Engineer: What surface does the binder cover on this Eubacteriales ferredoxin?

The target sequence: MKYLLDLDMDKCISCGACAVACMDQHDTNLEHGDPALRWVTRLERQQGERVAFLGLSMACMHCNDAPCVTGCPVGCLHKDPETGMTVVNPTHCIGCHSCAMACPFGAPKFDPQGKIVKCDGCADRVRRGYLPACVRVCPTGALTLRTEEEQRRQNQAHLLRHVLKLIEDA

The starting minibinder, 63 residues long: SLREEIENMSKKELIKHLAKRFIKQDVFKDPDKSTVEKLDRYMKYFSKETIVEHLYAVMKYKN

This is the structural model for those sequences.
């Protein structure tokens, strides 16, 4: 069963819960120089007399076609065949940063020893039947874990809604 | 109002309320440790406003 992590930016309130949960899951110590693997940005825009917020929670997207996997010269990254997540074994990491430069989201990070660290899709939680920590803690449902089948059904529903709206407007 | 009550809490009080919620949500990897101390360490760099937003959202949605 392959999984996809999705962010609905319209639901994100930039509260930071996902980042805290991720830090706990990975024992991140910011004071030691460990990088956060999930980070949150709040964008403010003035729209007329109103201020609007756009929340963005970023981490590895666990792409099916993962350029970080292809780009690693020593094989530290691979796709987990059970979950479809992109996972890391840093044992042979040489600190070259090829994975981070290949990622359009900047998701691979490096610890103070120069070794690759990256979100692993919370594999330990998922194997025990739990949601990823960031998904579980998200209060608005902006972060969701979907199967590929659930994502296909949602995409079809979005298309149908657009088609019905076009017919209604015609 | 709930929002005003939360905004008037100290950062430490906010973290205590969040610790109770995180235990109930089975989010922490090792929940038998002092959850308040873990959250305090992780949220040290978060503004109080960010922590208020989280607690308000969680209590509003009742998850």

Analyst: It covers a largely nonpolar patch around target Cys15, Ala17, Val20, Val137 and Pro139, bordered by charged residues such as Asp24, Glu31 and Arg136. All structures and binding effects here are computed predictions, not measurements.

Engineer: What does K62L do, near the binder's C terminus?

Analyst: It ranks far worse than the start. Lys62 has no steady target contact, and the leucine variant cannot be placed reliably, so the contacts don't explain the drop.

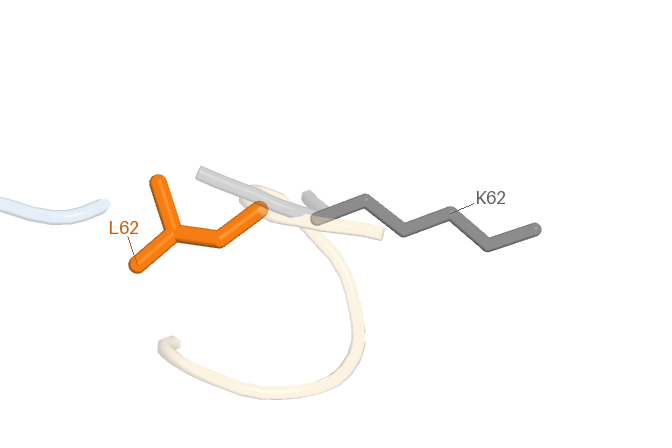
K62L laid onto the earlier pose, with the old side chain gray and the new one orange; target residues, blue elsewhere, are too distant to draw. Dashes in these pictures mark polar contacts in a single prediction; the text counts only contacts that most of the models share.

Engineer: And F28Y, in the loop after helix 2?

Analyst: Predicted affinity falls sharply. Phe28 rests against target Asp24, while the tyrosine version has no dependable pose. The added hydroxyl may be hard to accommodate there.

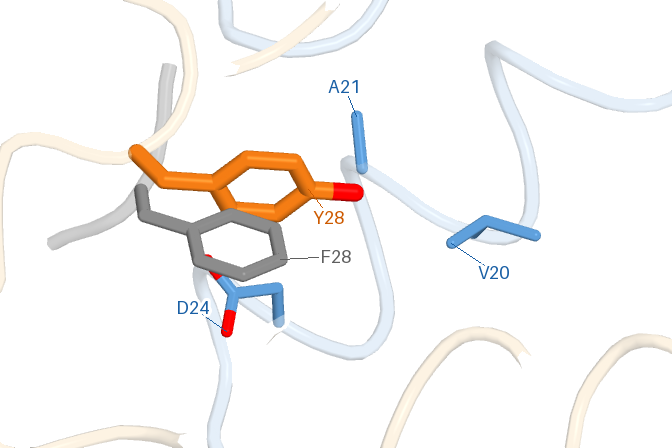
F28Y with target Val20, Ala21 and Asp24.

Engineer: What about Y42A, in helix 3?

Analyst: It comes out far behind in the prediction. Tyr42 lies across target Val20, Met23 and Asp24. Alanine probably cannot fill that space, and the binder's placement becomes uncertain.

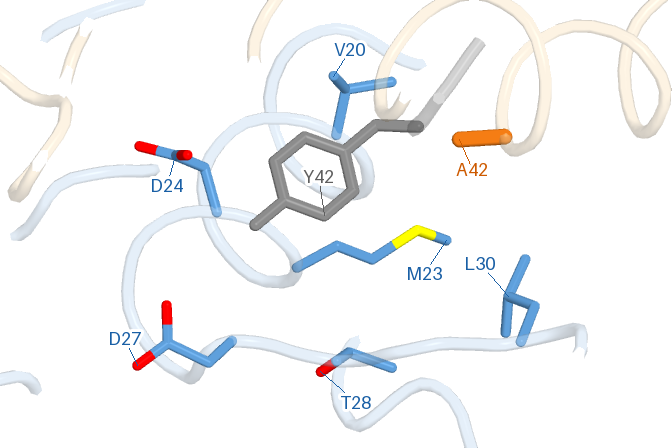
Y42A with target Val20, Met23 and Asp24.

Engineer: How does the loop change D26V fare?

Analyst: It is computed to be strongly unfavorable. Asp26 forms salt bridges with target Arg125 and Arg136 and touches Tyr130. Valine has no charge to offer the arginines, which may be why no clear pose emerges.

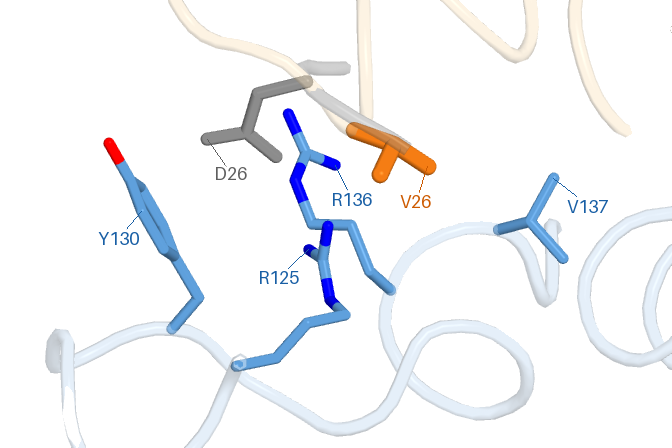
D26V on the earlier pose, with target Arg125, Tyr130 and Arg136.

Engineer: And F46Y, in the loop before helix 4?

Analyst: It ranks worse, so the start remains the current lead. Phe46 sits against target Gly16 and Val20. Tyrosine makes that ring more polar, but without a reliable pose the cause is unclear.

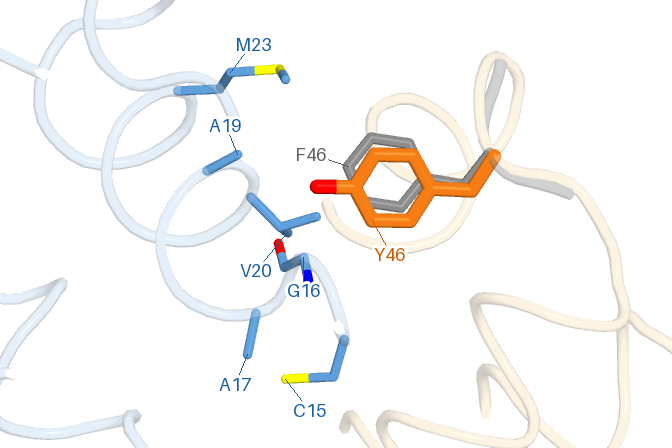
F46Y on the earlier pose, with target Gly16 and Val20.

Engineer: What happens with F22Y, in helix 2?

Analyst: Predicted affinity rises sharply, and this variant becomes the current lead. Phe22 touches target Val137; Tyr22 reaches both Val137 and Val20. Binder Arg21 also gains a hydrogen bond to the Val137 backbone and contact with Val137 and Pro139, though some contacts elsewhere lapse. Bridging the two valines may seat the binder better.

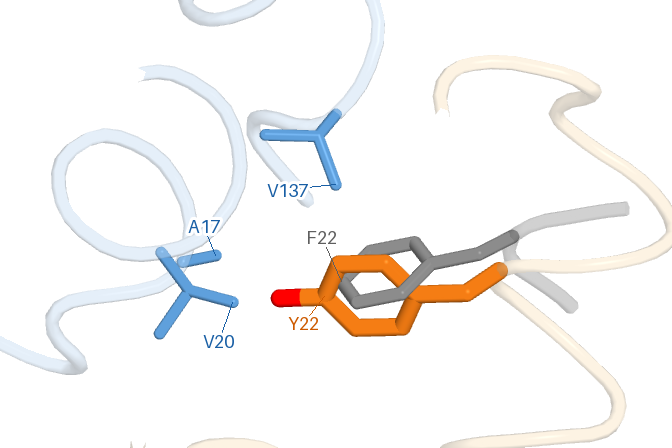
F22Y with target Ala17, Val20 and Val137.

Engineer: With Tyr22 in place, what does F46Y do?

Analyst: It ranks about level with the current lead and isn't kept. Tyr46 preserves the packing against target Gly16 and Val20 and adds a hydrogen bond to the Gly16 backbone. That bond may only repay the cost of taking the hydroxyl out of water.

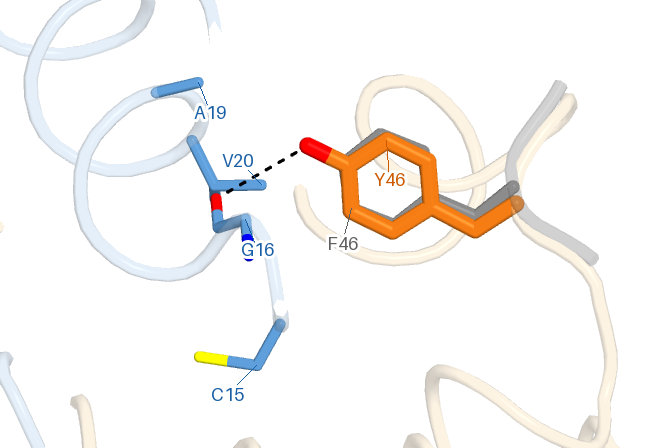
F46Y with target Cys15, Gly16, Ala19 and Val20.

Engineer: And F28R/M43E, in the loop and helix 3?

Analyst: The pair comes out far behind in the prediction. Phe28 and Met43 both contact target Val20, and Phe28 also meets Asp24. The variant has no trustworthy pose. Charges probably suit the valine poorly, though neither change can be blamed alone.

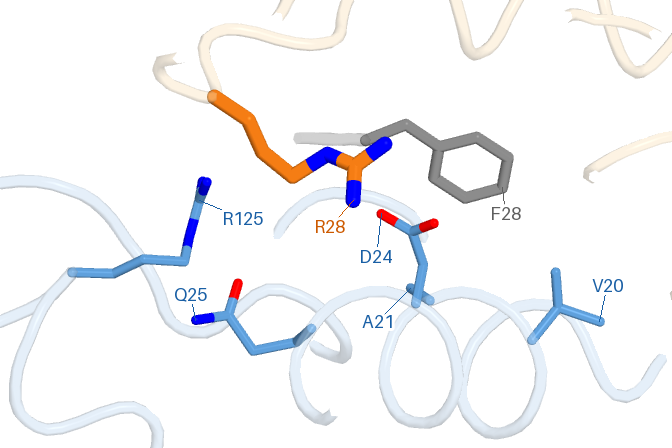
F28R on the earlier pose, with target Val20, Asp24 and Arg125.

Engineer: What about H54M/A57T, both in helix 4?

Analyst: Together they rank far worse. His54 touches target Cys15 and Ala17, whereas Met54 keeps only Cys15, and binder position 57 trades target Pro139 for Ile13. The pose shifts and binder Arg21 loses its hold on Val137 and Pro139. That rearrangement may be the cost, but the two changes can't be separated.

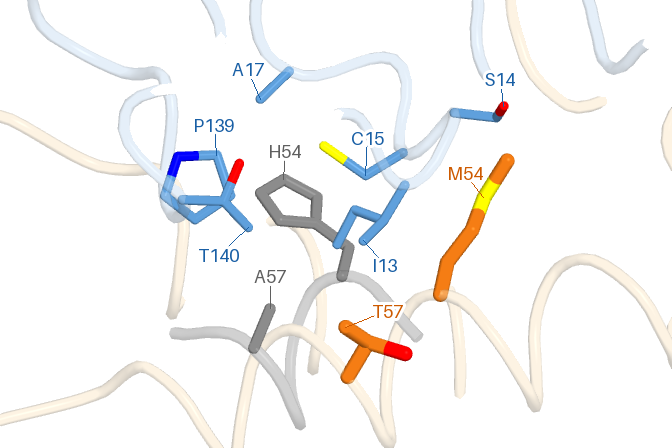
H54M/A57T with target Ile13, Cys15, Ala17 and Pro139.

Engineer: How does V27D do, in the loop after helix 2?

Analyst: Predicted affinity falls steeply. Val27 leans on target Arg136. Aspartate might seem a natural partner for arginine, yet no convincing pose results, suggesting that this position needs nonpolar packing.

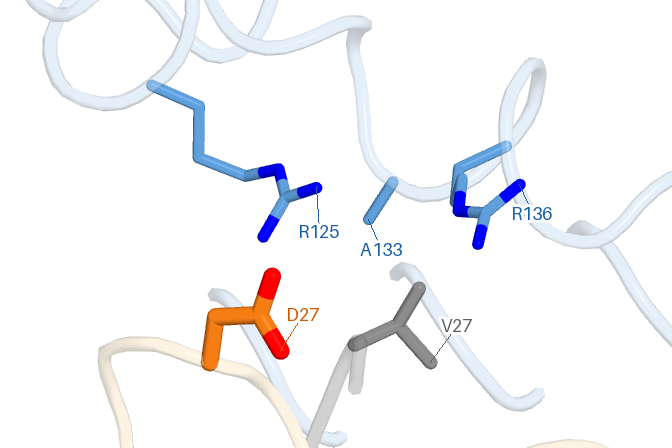
V27D on the earlier pose, with target Arg125, Ala133 and Arg136.

Engineer: And F28Y on the current lead?

Analyst: Again it is computed to be strongly unfavorable. Phe28 here contacts target Val20 and Asp24, and tyrosine leaves the placement uncertain. The repeat suggests a site that tolerates a hydroxyl poorly.

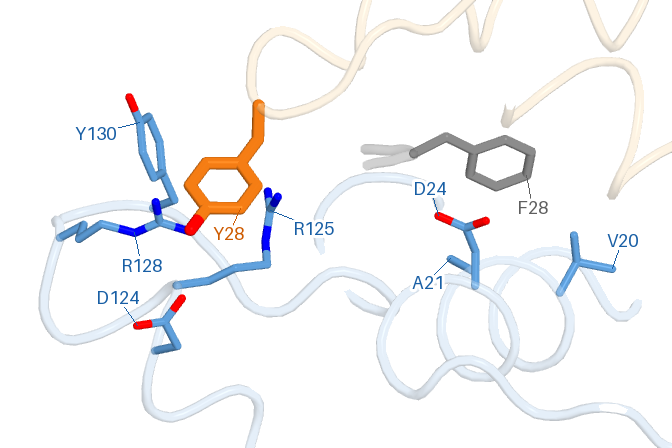
F28Y on the earlier pose, with target Val20, Asp24 and Arg125.

Engineer: What does N63I do, at the binder's C terminus?

Analyst: It ranks far worse. Asn63 touches target Pro139 and hydrogen-bonds to its backbone. Isoleucine contacts Cys138 and Pro139, but its side chain cannot make that bond, and binder Arg21 loses its contacts with Val137 and Pro139. Those losses plausibly outweigh the added packing.

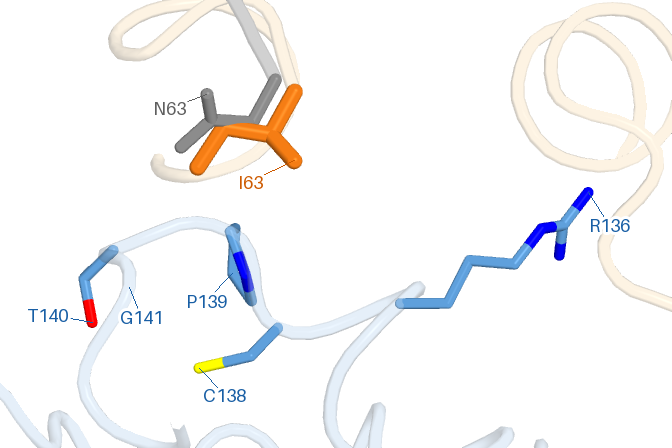
N63I with target Cys138, Pro139 and Thr140.

Engineer: How about Y42N/H54V, in helices 3 and 4?

Analyst: The pair comes out far behind the current lead in the prediction. Tyr42 covers target Val20, Met23 and Asp24 and hydrogen-bonds to Asp24, while His54 rests against target Cys15 and Ala17. With both rings replaced, the binder cannot be placed reliably. The smaller side chains probably leave that surface less well covered, which fits Y42A, though each change's share is unknown.

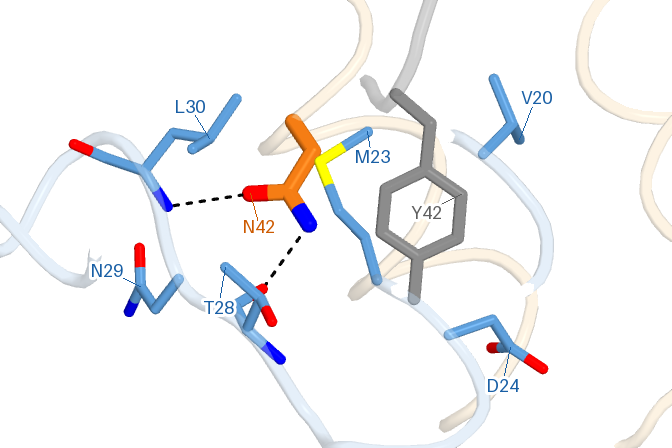
Y42N with target Val20, Met23 and Asp24.

Engineer: And K62L, now alongside Tyr22?

Analyst: It comes out ahead in the prediction and becomes the current lead. Where Lys62 has no steady partner, Leu62 settles against target Ile13 and Pro139. The pose shifts, and binder Tyr22 gains a hydrogen bond to the target's Cys15 backbone. These gains seem to outweigh losing binder Arg21's contacts with target Val137 and Pro139 and bringing binder Arg3 near the like-charged target Arg42. Since K62L ranks far worse with Phe22, its effect depends on the rest of the binder.

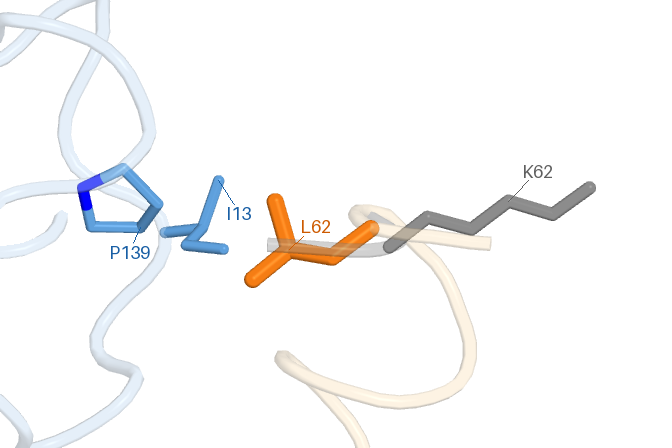
K62L, with the old binder laid onto the new pose, beside target Ile13 and Pro139.

Engineer: What about F46Y/H54M?

Analyst: Predicted affinity rises, and both changes join the current lead. Phe46, which now touches target Met23, gives way to a tyrosine that hydrogen-bonds to the target's Val40 backbone. Met54 keeps the histidine's packing against target Cys15 and Gly16, but gives up its Val40 contact and its bond to the Ser14 backbone. The shifted pose may offer the hydroxyl a better partner, though neither change earns the credit alone.

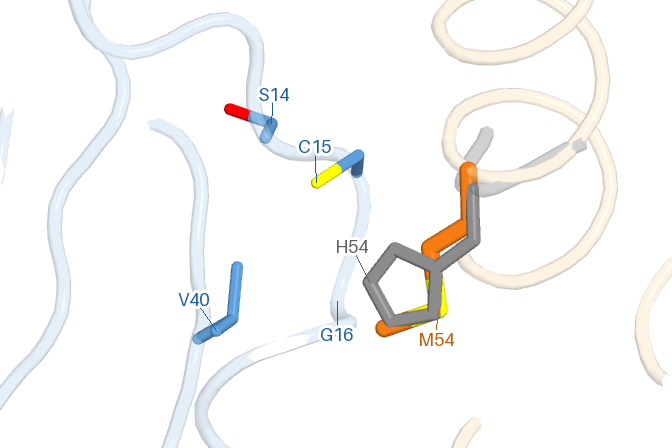
H54M with target Ser14, Cys15, Gly16 and Val40.

Engineer: And V58I/Y61F, in helix 4?

Analyst: The prediction is essentially unchanged, so neither is kept. Binder position 58 still meets target Cys15, and position 61 still meets Ile13. Similar side chains appear to do the same job.

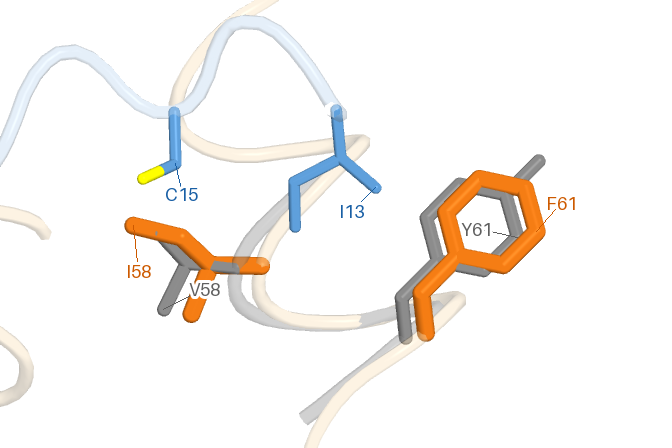
V58I/Y61F with target Ile13 and Cys15.

Engineer: Which design ranks best overall?

Analyst: F22Y/F46Y/H54M/K62L, which ranks far better than the start and has a confidently predicted interface. Its sequence: SLREEIENMSKKELIKHLAKRYIKQDVFKDPDKSTVEKLDRYMKYYSKETIVEMLYAVMKYLN

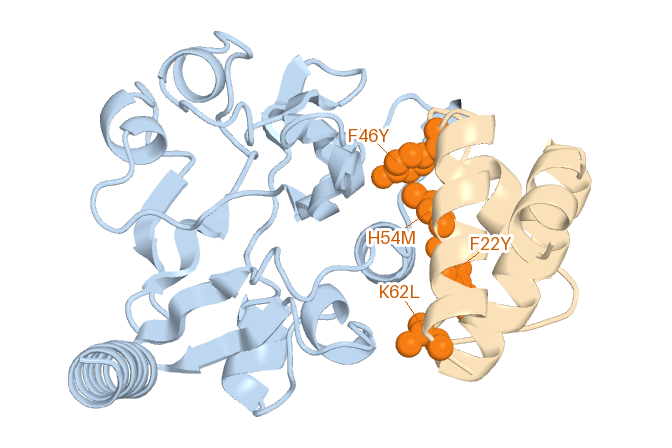
The whole final complex, target pale blue and binder pale orange, with side chains that differ from the start as orange spheres.

Engineer: What does this target want from a binder?

Analyst: The predictions favor covering target Val20 with binder Tyr22, Val27, Phe28 and Tyr42. Around them, they favor keeping Asp26 beside target Arg136, while binder Lys29, Lys38 and Lys44 pair with target Asp27, Asp24 and Glu31. With Tyr22 present, they favor Leu62 against target Ile13 and Pro139, and then Tyr46 and Met54 together. They disfavor a hydroxyl at binder position 28, aspartate at 27, valine at 26, a small side chain at 42 and isoleucine at 63.